Mutating a nanobody against the thioester hydrolase YbgC

The target was the acyl-CoA thioester hydrolase YbgC from Aeromonadales, possibly just one domain of it. The site was a patch of strands and loops, and the binder was a 113-residue nanobody. Nothing was tested at the bench: structures and binding effects alike were computed.

Target sequence: MSFTINARVYYEDTDAGGIVYHANYLKFTERARTDWLRQLDISQDKMLKEGVGFVISRINARFIKSARLDDMLTISCIPVRVRRVGISFFQQIFNDSGELLFEMECDIAYLDLKKGLPMRMDGPAMDFALSQVPADISDMRVK

Starting nanobody: EVQLVESGGGVVQPGGSLRLSCVASRITFERKVMAWYRQTPGNQRDWLATIGTPDRPNYADSVKGRFTVSRDNAKNTVYLQMNSLRPEDTALYYCRDPMNDYWGQGTLVTVSS

The two are predicted to dock like this:
């Protein structure tokens, strides 16, 4: 079972026709990544104090089907490759009928924000992240 | 095997300018983080500049305003433009792929009258 969060579509997420504006899918997937990254025991406050953070280096997204006002969305966040200096995620958004609405691949880098240089995740964070990489993501399909 | 090759070093008078180049084999610089360092004998390599982070390059305080990092993706080349050179800028200059920890062999810059 993959890591997921839920989000209800509110008026603020939609255009005048009640359809989720494309950029808002990226806000939903960002929330899922933020919650997933919290498991590394690296909070935003800790990152600010230490001058480190995660920065997106690549997104590849597919918009498949529209989300609508008042839909309950399920947003997945699956680490598919972990390196000491970054993580690649596969993320999907489903409606409450189980239909796939949106999917993306996302690469993030762990950086010293002042220098723009890659930082290495510590041993415990690296071990946890590696433990979360699934052997086969085809088993993550929604029934 | 990745090779990074720096060039453009030489001897220049104080106040002068040089442009260093870093060419890569077997990797593409596009969208990759690349960095410049320098080293004097007996000391650690000092970070100077980074390019390829989201918006703009980052610079060490000692070179900000004098050095500019840039890239030419068509030539697979990263540059370090060095202006207003000072004797303390004398060093061996390296480019680095910090994501994969690859280093070049270095190019010598000597600033002397």
């Amino acid at each position: 079972m993959s890591f997921t969060i839920n989000a209800r579509v509110y008026y603020e997420d939609t255009d005048a026709g009640g359809i989720v504006y494309h950029a808002n899918y990226l806000k939903f997937t960002e929330r899922a990544r933020t919650d997933w990254l919290r498991q590394l025991d690296i909070s935003q406050d800790k990152m600010l104090k230490e001058g480190v953070g995660f920065v997106i280096s690549r997104i590849n997204a597919r918009f498949i089907k529209s989300a609508r006002l008042d839909d309950m969305l399920t947003i997945s966040c699956i680490p598919v490759r972990v390196r000491r200096v970054g993580i690649s995620f596969f993320q999907q958004i489903f409606n409450d009928s189980g239909e796939l609405l949106f999917e993306m691949e996302c690469d993030i880098a762990y950086l010293d924000l002042k220098k723009g240089l890659p930082m290495r995740m510590d041993g415990p964070a690296m071990d946890f992240a590696l433990s979360q990489v699934p052997a086969d993501i085809s088993d993550m399909r929604v029934k | 095997e990745v090779q990074l090759v720096e060039s453009g070093g030489g001897v220049v008078q104080p106040g002068g300018s040089l442009r260093l180049s870093c060419v890569a084999s077997r990797i593409t610089f596009e969208r990759k983080v690349m960095a410049w360092y320098r080293q004097t004998p007996g000391n650690q390599r000092d970070w100077l500049a980074t390019i390829g982070t989201p918006d703009r390059p980052n610079y060490a305080d000692s070179v900000k305003g004098r050095f500019t990092v840039s890239r030419d993706n068509a030539k697979n080349t990263v540059y370090l433009q060095m202006n207003s050179l000072r004797p303390e800028d004398t060093a061996l200059y390296y480019c680095r792929d910090p994501m994969n920890d690859y280093w070049g062999q270095g190019t010598l810059v000597t600033v002397s009258s």

Numbering is sequential along each chain, without an antibody scheme. Initially, the binder's framework W47 and CDR2 residues T50, T53 and N58 met the target's K114–L117 stretch. P54 in CDR2 touched target V55, while P98 and M99 in CDR3 covered target V85, L117 and P118. Each variant was built on the best design so far, the incumbent. Mutations always refer to the binder.

The first variant combined T53S and N58W in CDR2. T53 had rested on target G116, while N58 touched K115 and hydrogen-bonded to the K114 backbone. The pair was predicted to beat the start and became the incumbent. S53 bonded to the backbone of target S57, and W58 spread over L111, K114, K115 and G116, bonding to the L113 backbone. Binder P54 left V55. The indole's broad face and NH donor plausibly suited this loop, though either mutation could have contributed.

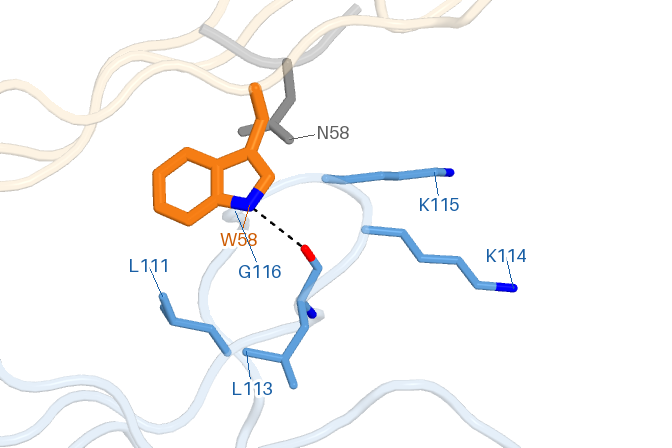
N58W beside target L111 and L113–G116, with the old side chain gray, the new one orange and target residues blue. In every panel, a dashed line is a polar contact in that particular model; the discussion ignores those that don't recur across predictions.

Next came R31Y with W58D. R31 in CDR1 had a salt bridge to target D107 and lay against the like-charged target R58, while binder W58 covered the K115 loop. The predicted outcome was a large loss of binding, with no reliable pose. Losing the salt bridge, the aromatic cover or both could have been responsible.

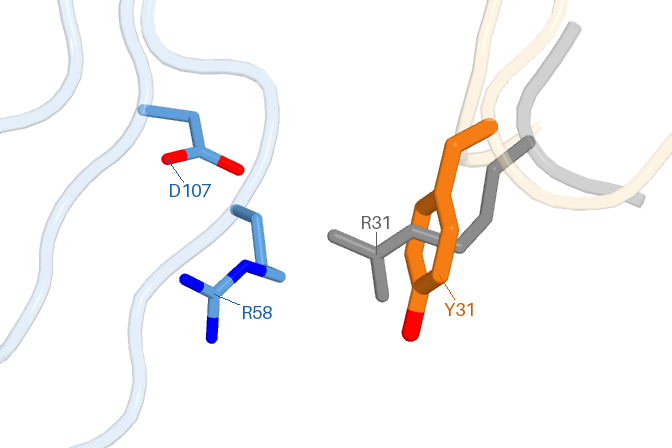
R31Y overlaid on the earlier pose, near target R58 and D107.

M99L changed the CDR3 residue lying against target V85 and P118. It seemed favorable to binding in the model and was kept. Leucine touched the same residues, so the contacts did not explain the gain, although a less flexible hydrophobic side chain may have settled there more easily.

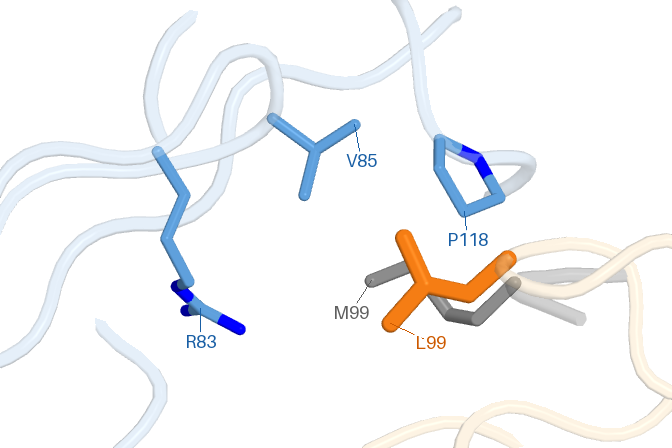
M99L with target R83, V85 and P118.

T50S was then paired with L99F. T50 had hydrogen-bonded to the target's K115 backbone and touched G116, and L99 sat on V85 and P118. Together they lowered predicted affinity sharply. Yet S50 kept threonine's contacts, and F99 kept leucine's while also reaching A109. The contacts offered no explanation, but a rigid ring may have fitted poorly, or threonine's methyl may have mattered.

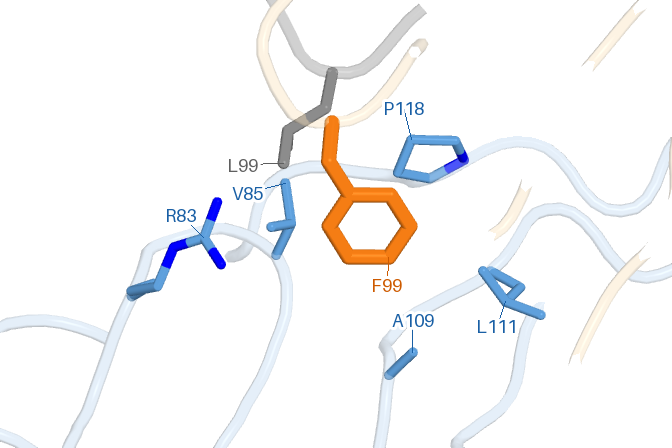
L99F among target R83, V85, A109, L111 and P118.

Another variant put T50S with L99I, again altering the residues on target K115/G116 and V85/P118. Against the incumbent, it was computed to be worse. S50 retained the hydrogen bond but lost G116, and I99 touched only P118. Isoleucine branches closer to the backbone than leucine, which might have cost it V85, but neither mutation was tested alone.

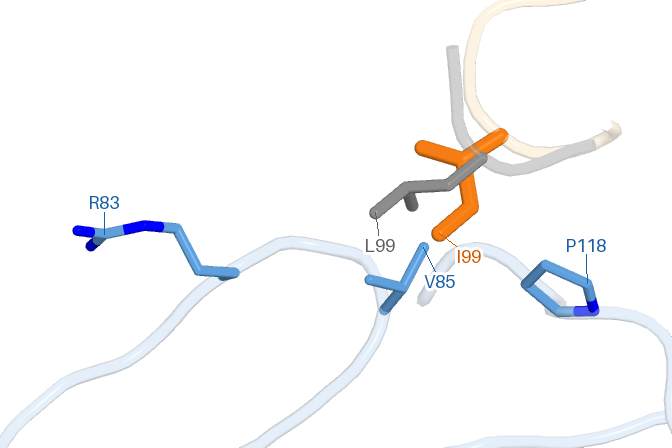
L99I with target R83, V85 and P118.

T50K and L99D placed charges at those same positions, where threonine had bonded to the target's K115 backbone and leucine had covered V85 and P118. The result was a steep drop in expected binding, and the complex could not be placed with confidence. Lysine was probably too long for a close backbone approach, and aspartate costly to bury on a nonpolar patch.

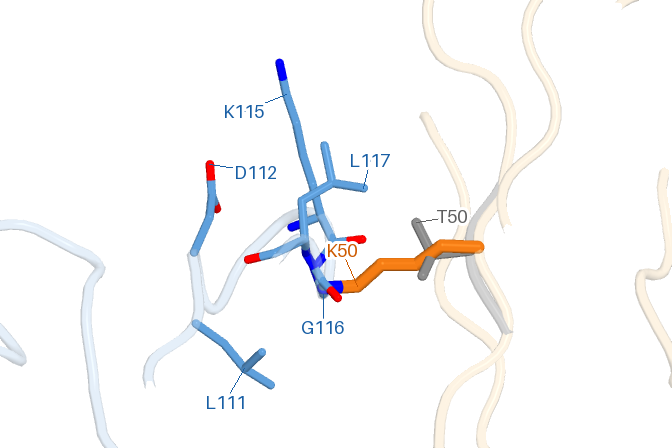
T50K overlaid on the earlier pose, near target L111, D112 and K115–L117.

V33A came with T50I. V33 in CDR1 had only grazed target G116 and P118, while T50 held its bond to K115. The combination appeared strongly unfavorable in the prediction, yielding no convincing pose. Isoleucine has no hydroxyl to offer a backbone, a likely cost, though shrinking V33 could also have hurt.

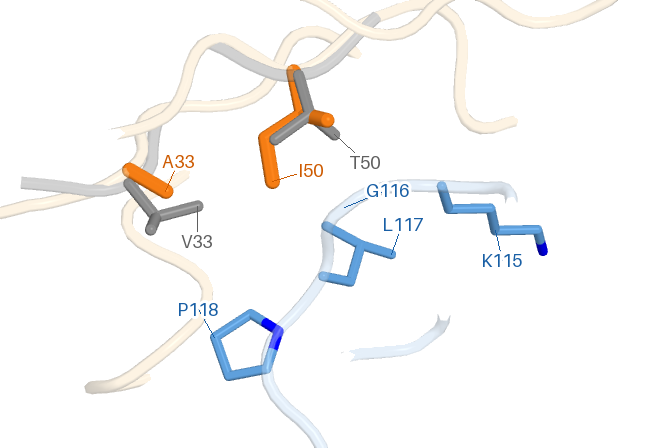
T50I and V33A overlaid on the earlier pose, beside target K115–P118.

W58S and L99H replaced the tryptophan on the target's L111 and K115 region and the leucine on V85 and P118. This cut modelled affinity heavily and left the binding geometry uncertain. Serine would cover little of the loop, and histidine would bring a polar ring onto hydrophobic surface, so both were suspects.

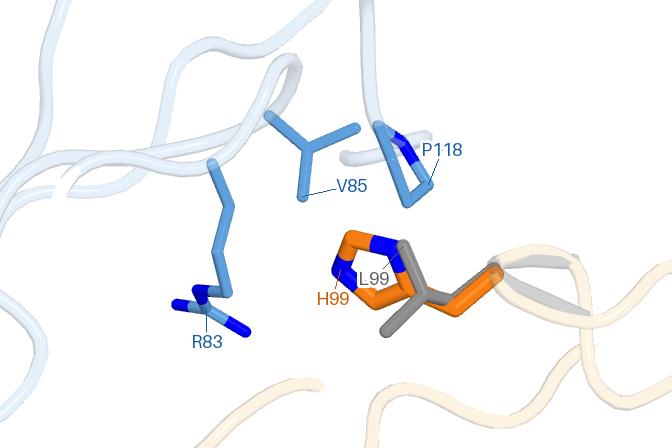
L99H overlaid on the earlier pose, with target R83, V85 and P118.

K32F in CDR1 was combined with R56W in CDR2. K32 had no stable target contact, and R56 only brushed target V55. The variant was predicted to be better and took over as incumbent. F32 lay against target V55, I56 and S57, whereas W56 made no lasting contact. The binder's L99 backbone gained a hydrogen bond to target R83, binder R31 no longer sat near target R58, and W58 lost L111. Aromatic packing on the strand was an attractive explanation, but these shifts and R56W could also have helped.

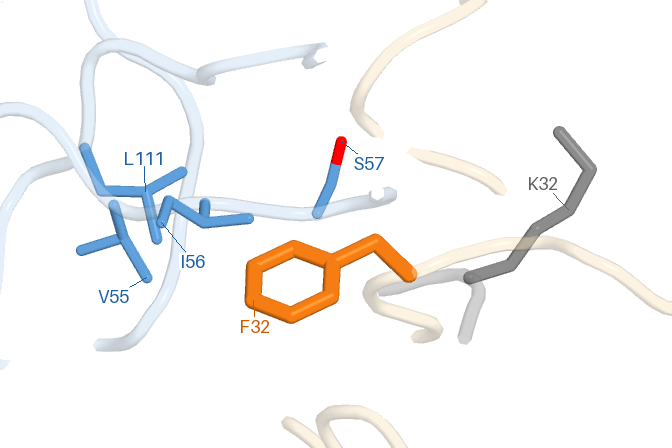
K32F with the old binder overlaid on the new pose, near target V55, I56, S57 and L111.

T50Q was tried with L99F. T50 still bonded to the target's K115 backbone, and L99 now engaged R83 as well as V85 and P118. The computed outcome was a major loss of binding, without a trustworthy pose. Glutamine can hydrogen-bond but may have reached too far, and phenylalanine may again have been an awkward shape.

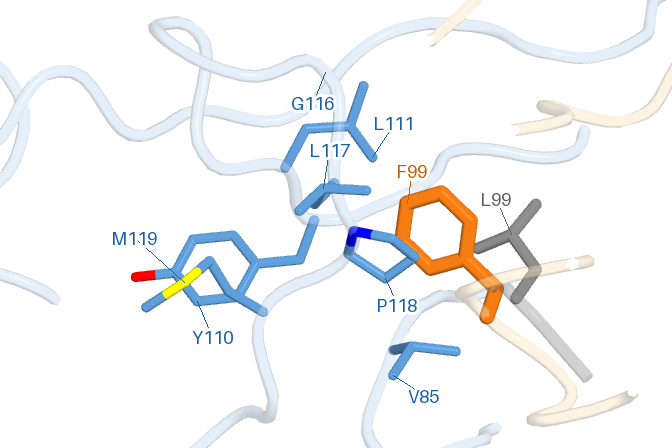
L99F overlaid on the earlier pose, near target V85, Y110, L111 and G116–M119.

W58E and L99Y changed the tryptophan on target L113–G116 and the leucine on R83, V85 and P118. They looked highly unfavorable to predicted binding, and no dependable arrangement emerged. The target's nearby lysines might have seemed to invite glutamate, but tryptophan's packing and backbone bond were perhaps worth more. Tyrosine's bulk could equally have been the problem.

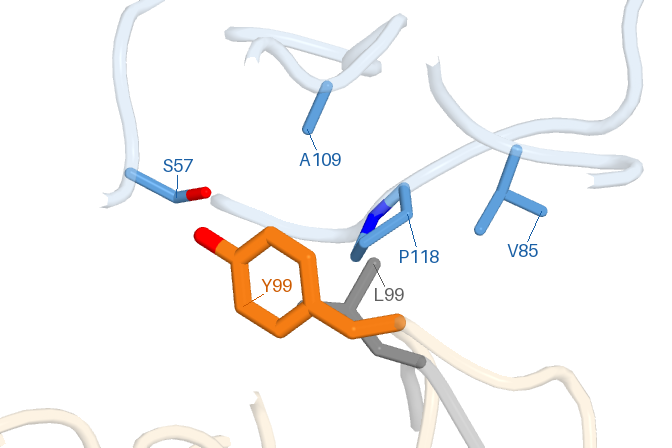
L99Y with target S57, V85, A109 and P118.

P98G, on its own, removed the CDR3 proline that nestled against target L117 and P118. It reduced expected affinity drastically, leaving no credible pose. Here the loss belonged to a single position. Glycine probably sacrificed both the ring's nonpolar contact and its restraint on the loop.

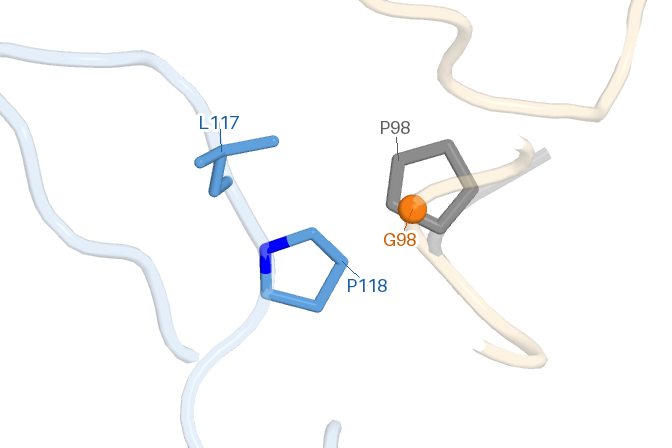
P98G beside target L117 and P118.

T28A was paired with L99M, a return to the starting residue. T28 in CDR1 had no persistent target contact, and L99 met target R83, V85 and P118. This variant was modelled as better and became the incumbent. A28 also stayed off the target. M99 kept leucine's contacts and added A109, which binder F32 now touched too. Since leucine had won earlier, methionine's reach may have paid off only after the interface shifted, or T28A may have helped indirectly.

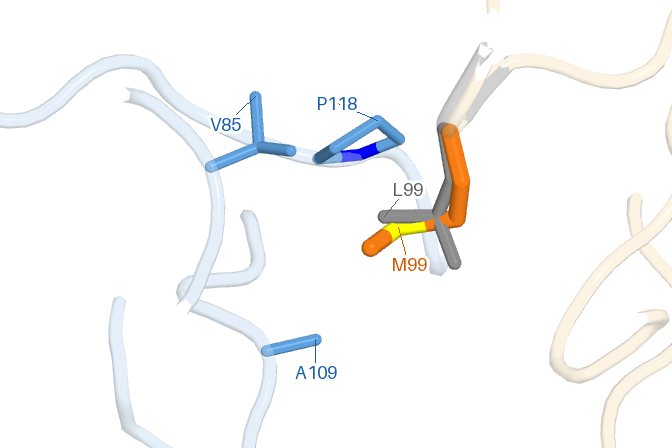
L99M against target V85, A109 and P118.

V33K came with N100I. V33 had lightly touched target G116, and N100 in CDR3 hydrogen-bonded to target R83. The prediction was a severe loss of binding, with the pose unresolved. Isoleucine could not reproduce asparagine's side-chain bond, and lysine may have crowded a charge against the target.

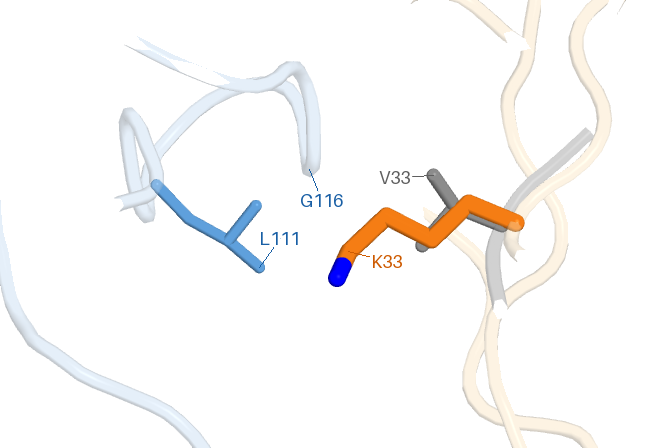
V33K overlaid on the earlier pose, near target L111 and G116.

F32L and N100D altered the ring on target V55, S57 and A109 and the amide bonded to R83. The pair appeared very unfavorable to computed binding. D100 did form a salt bridge with R83, but L32 had no steady contact, and binder M99 lost both A109 and its backbone bond to R83. The new charge pair apparently could not make up for those losses.

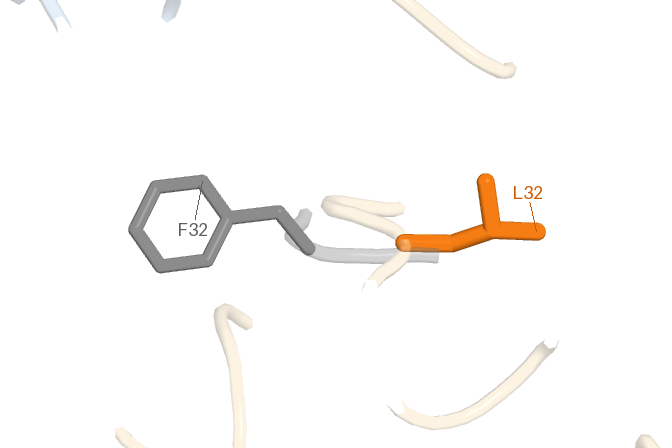
F32L with the old binder overlaid on the new pose, and no target residue close enough to draw.

E30M accompanied N100Y. E30 in CDR1 had no regular target contact, while N100 bonded to target R83. These mutations lowered predicted affinity greatly. M30 remained uninvolved, Y100 scarcely reached R83, and binder M99 lost its backbone bond to that arginine. Disruption around R83 seemed the likelier cause, though E30M was not separately excluded.

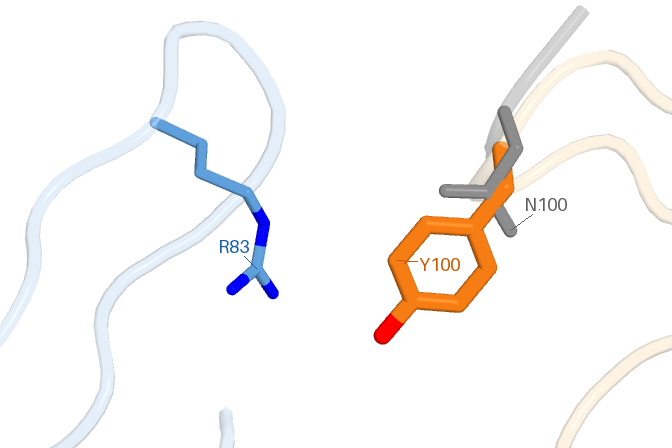
N100Y with target R83.

The overall best was the incumbent produced by T28A and L99M. It differed from the start by T28A, K32F, T53S, R56W and N58W, with methionine back at 99. It was predicted to bind far better than the start, with moderate confidence in the modelled interface.

Final nanobody: EVQLVESGGGVVQPGGSLRLSCVASRIAFERFVMAWYRQTPGNQRDWLATIGSPDWPWYADSVKGRFTVSRDNAKNTVYLQMNSLRPEDTALYYCRDPMNDYWGQGTLVTVSS

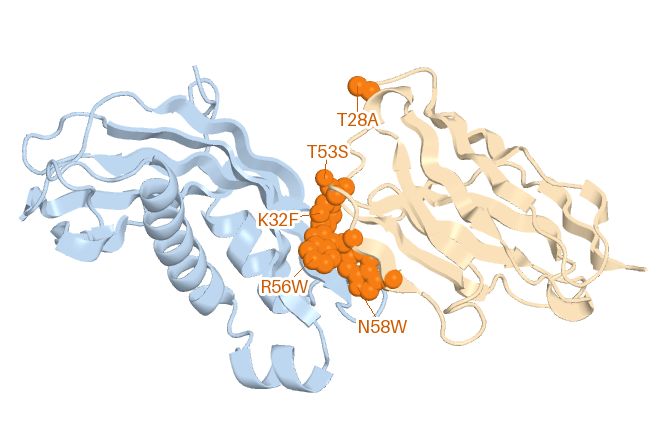
The final complex, with the target pale blue, the binder pale orange and side chains that differ from the start as orange spheres.

For this target, the predictions favored nonpolar cover combined with hydrogen bonds to exposed backbone. On the target's L113–L117 stretch, that meant a broad tryptophan at binder 58 and a compact hydroxyl-bearing threonine at 50, alongside the never-mutated W47. Over target V55, S57 and A109, they favored phenylalanine at binder 32. Around target V85, L117 and P118, they favored proline at 98 and methionine or leucine at 99, with the 99 backbone and a small neutral amide at 100 engaging target R83.

The predictions argued against glycine at 98, small or acidic residues at 58, replacements for T50 or V33, and rings, charge or isoleucine at 99. They also discouraged trading F32 and N100 for leucine and a salt bridge, or putting bulky hydrophobes at 100. Apart from P98G, all these warnings came from paired mutations, so they applied more firmly to the combinations than to any one residue.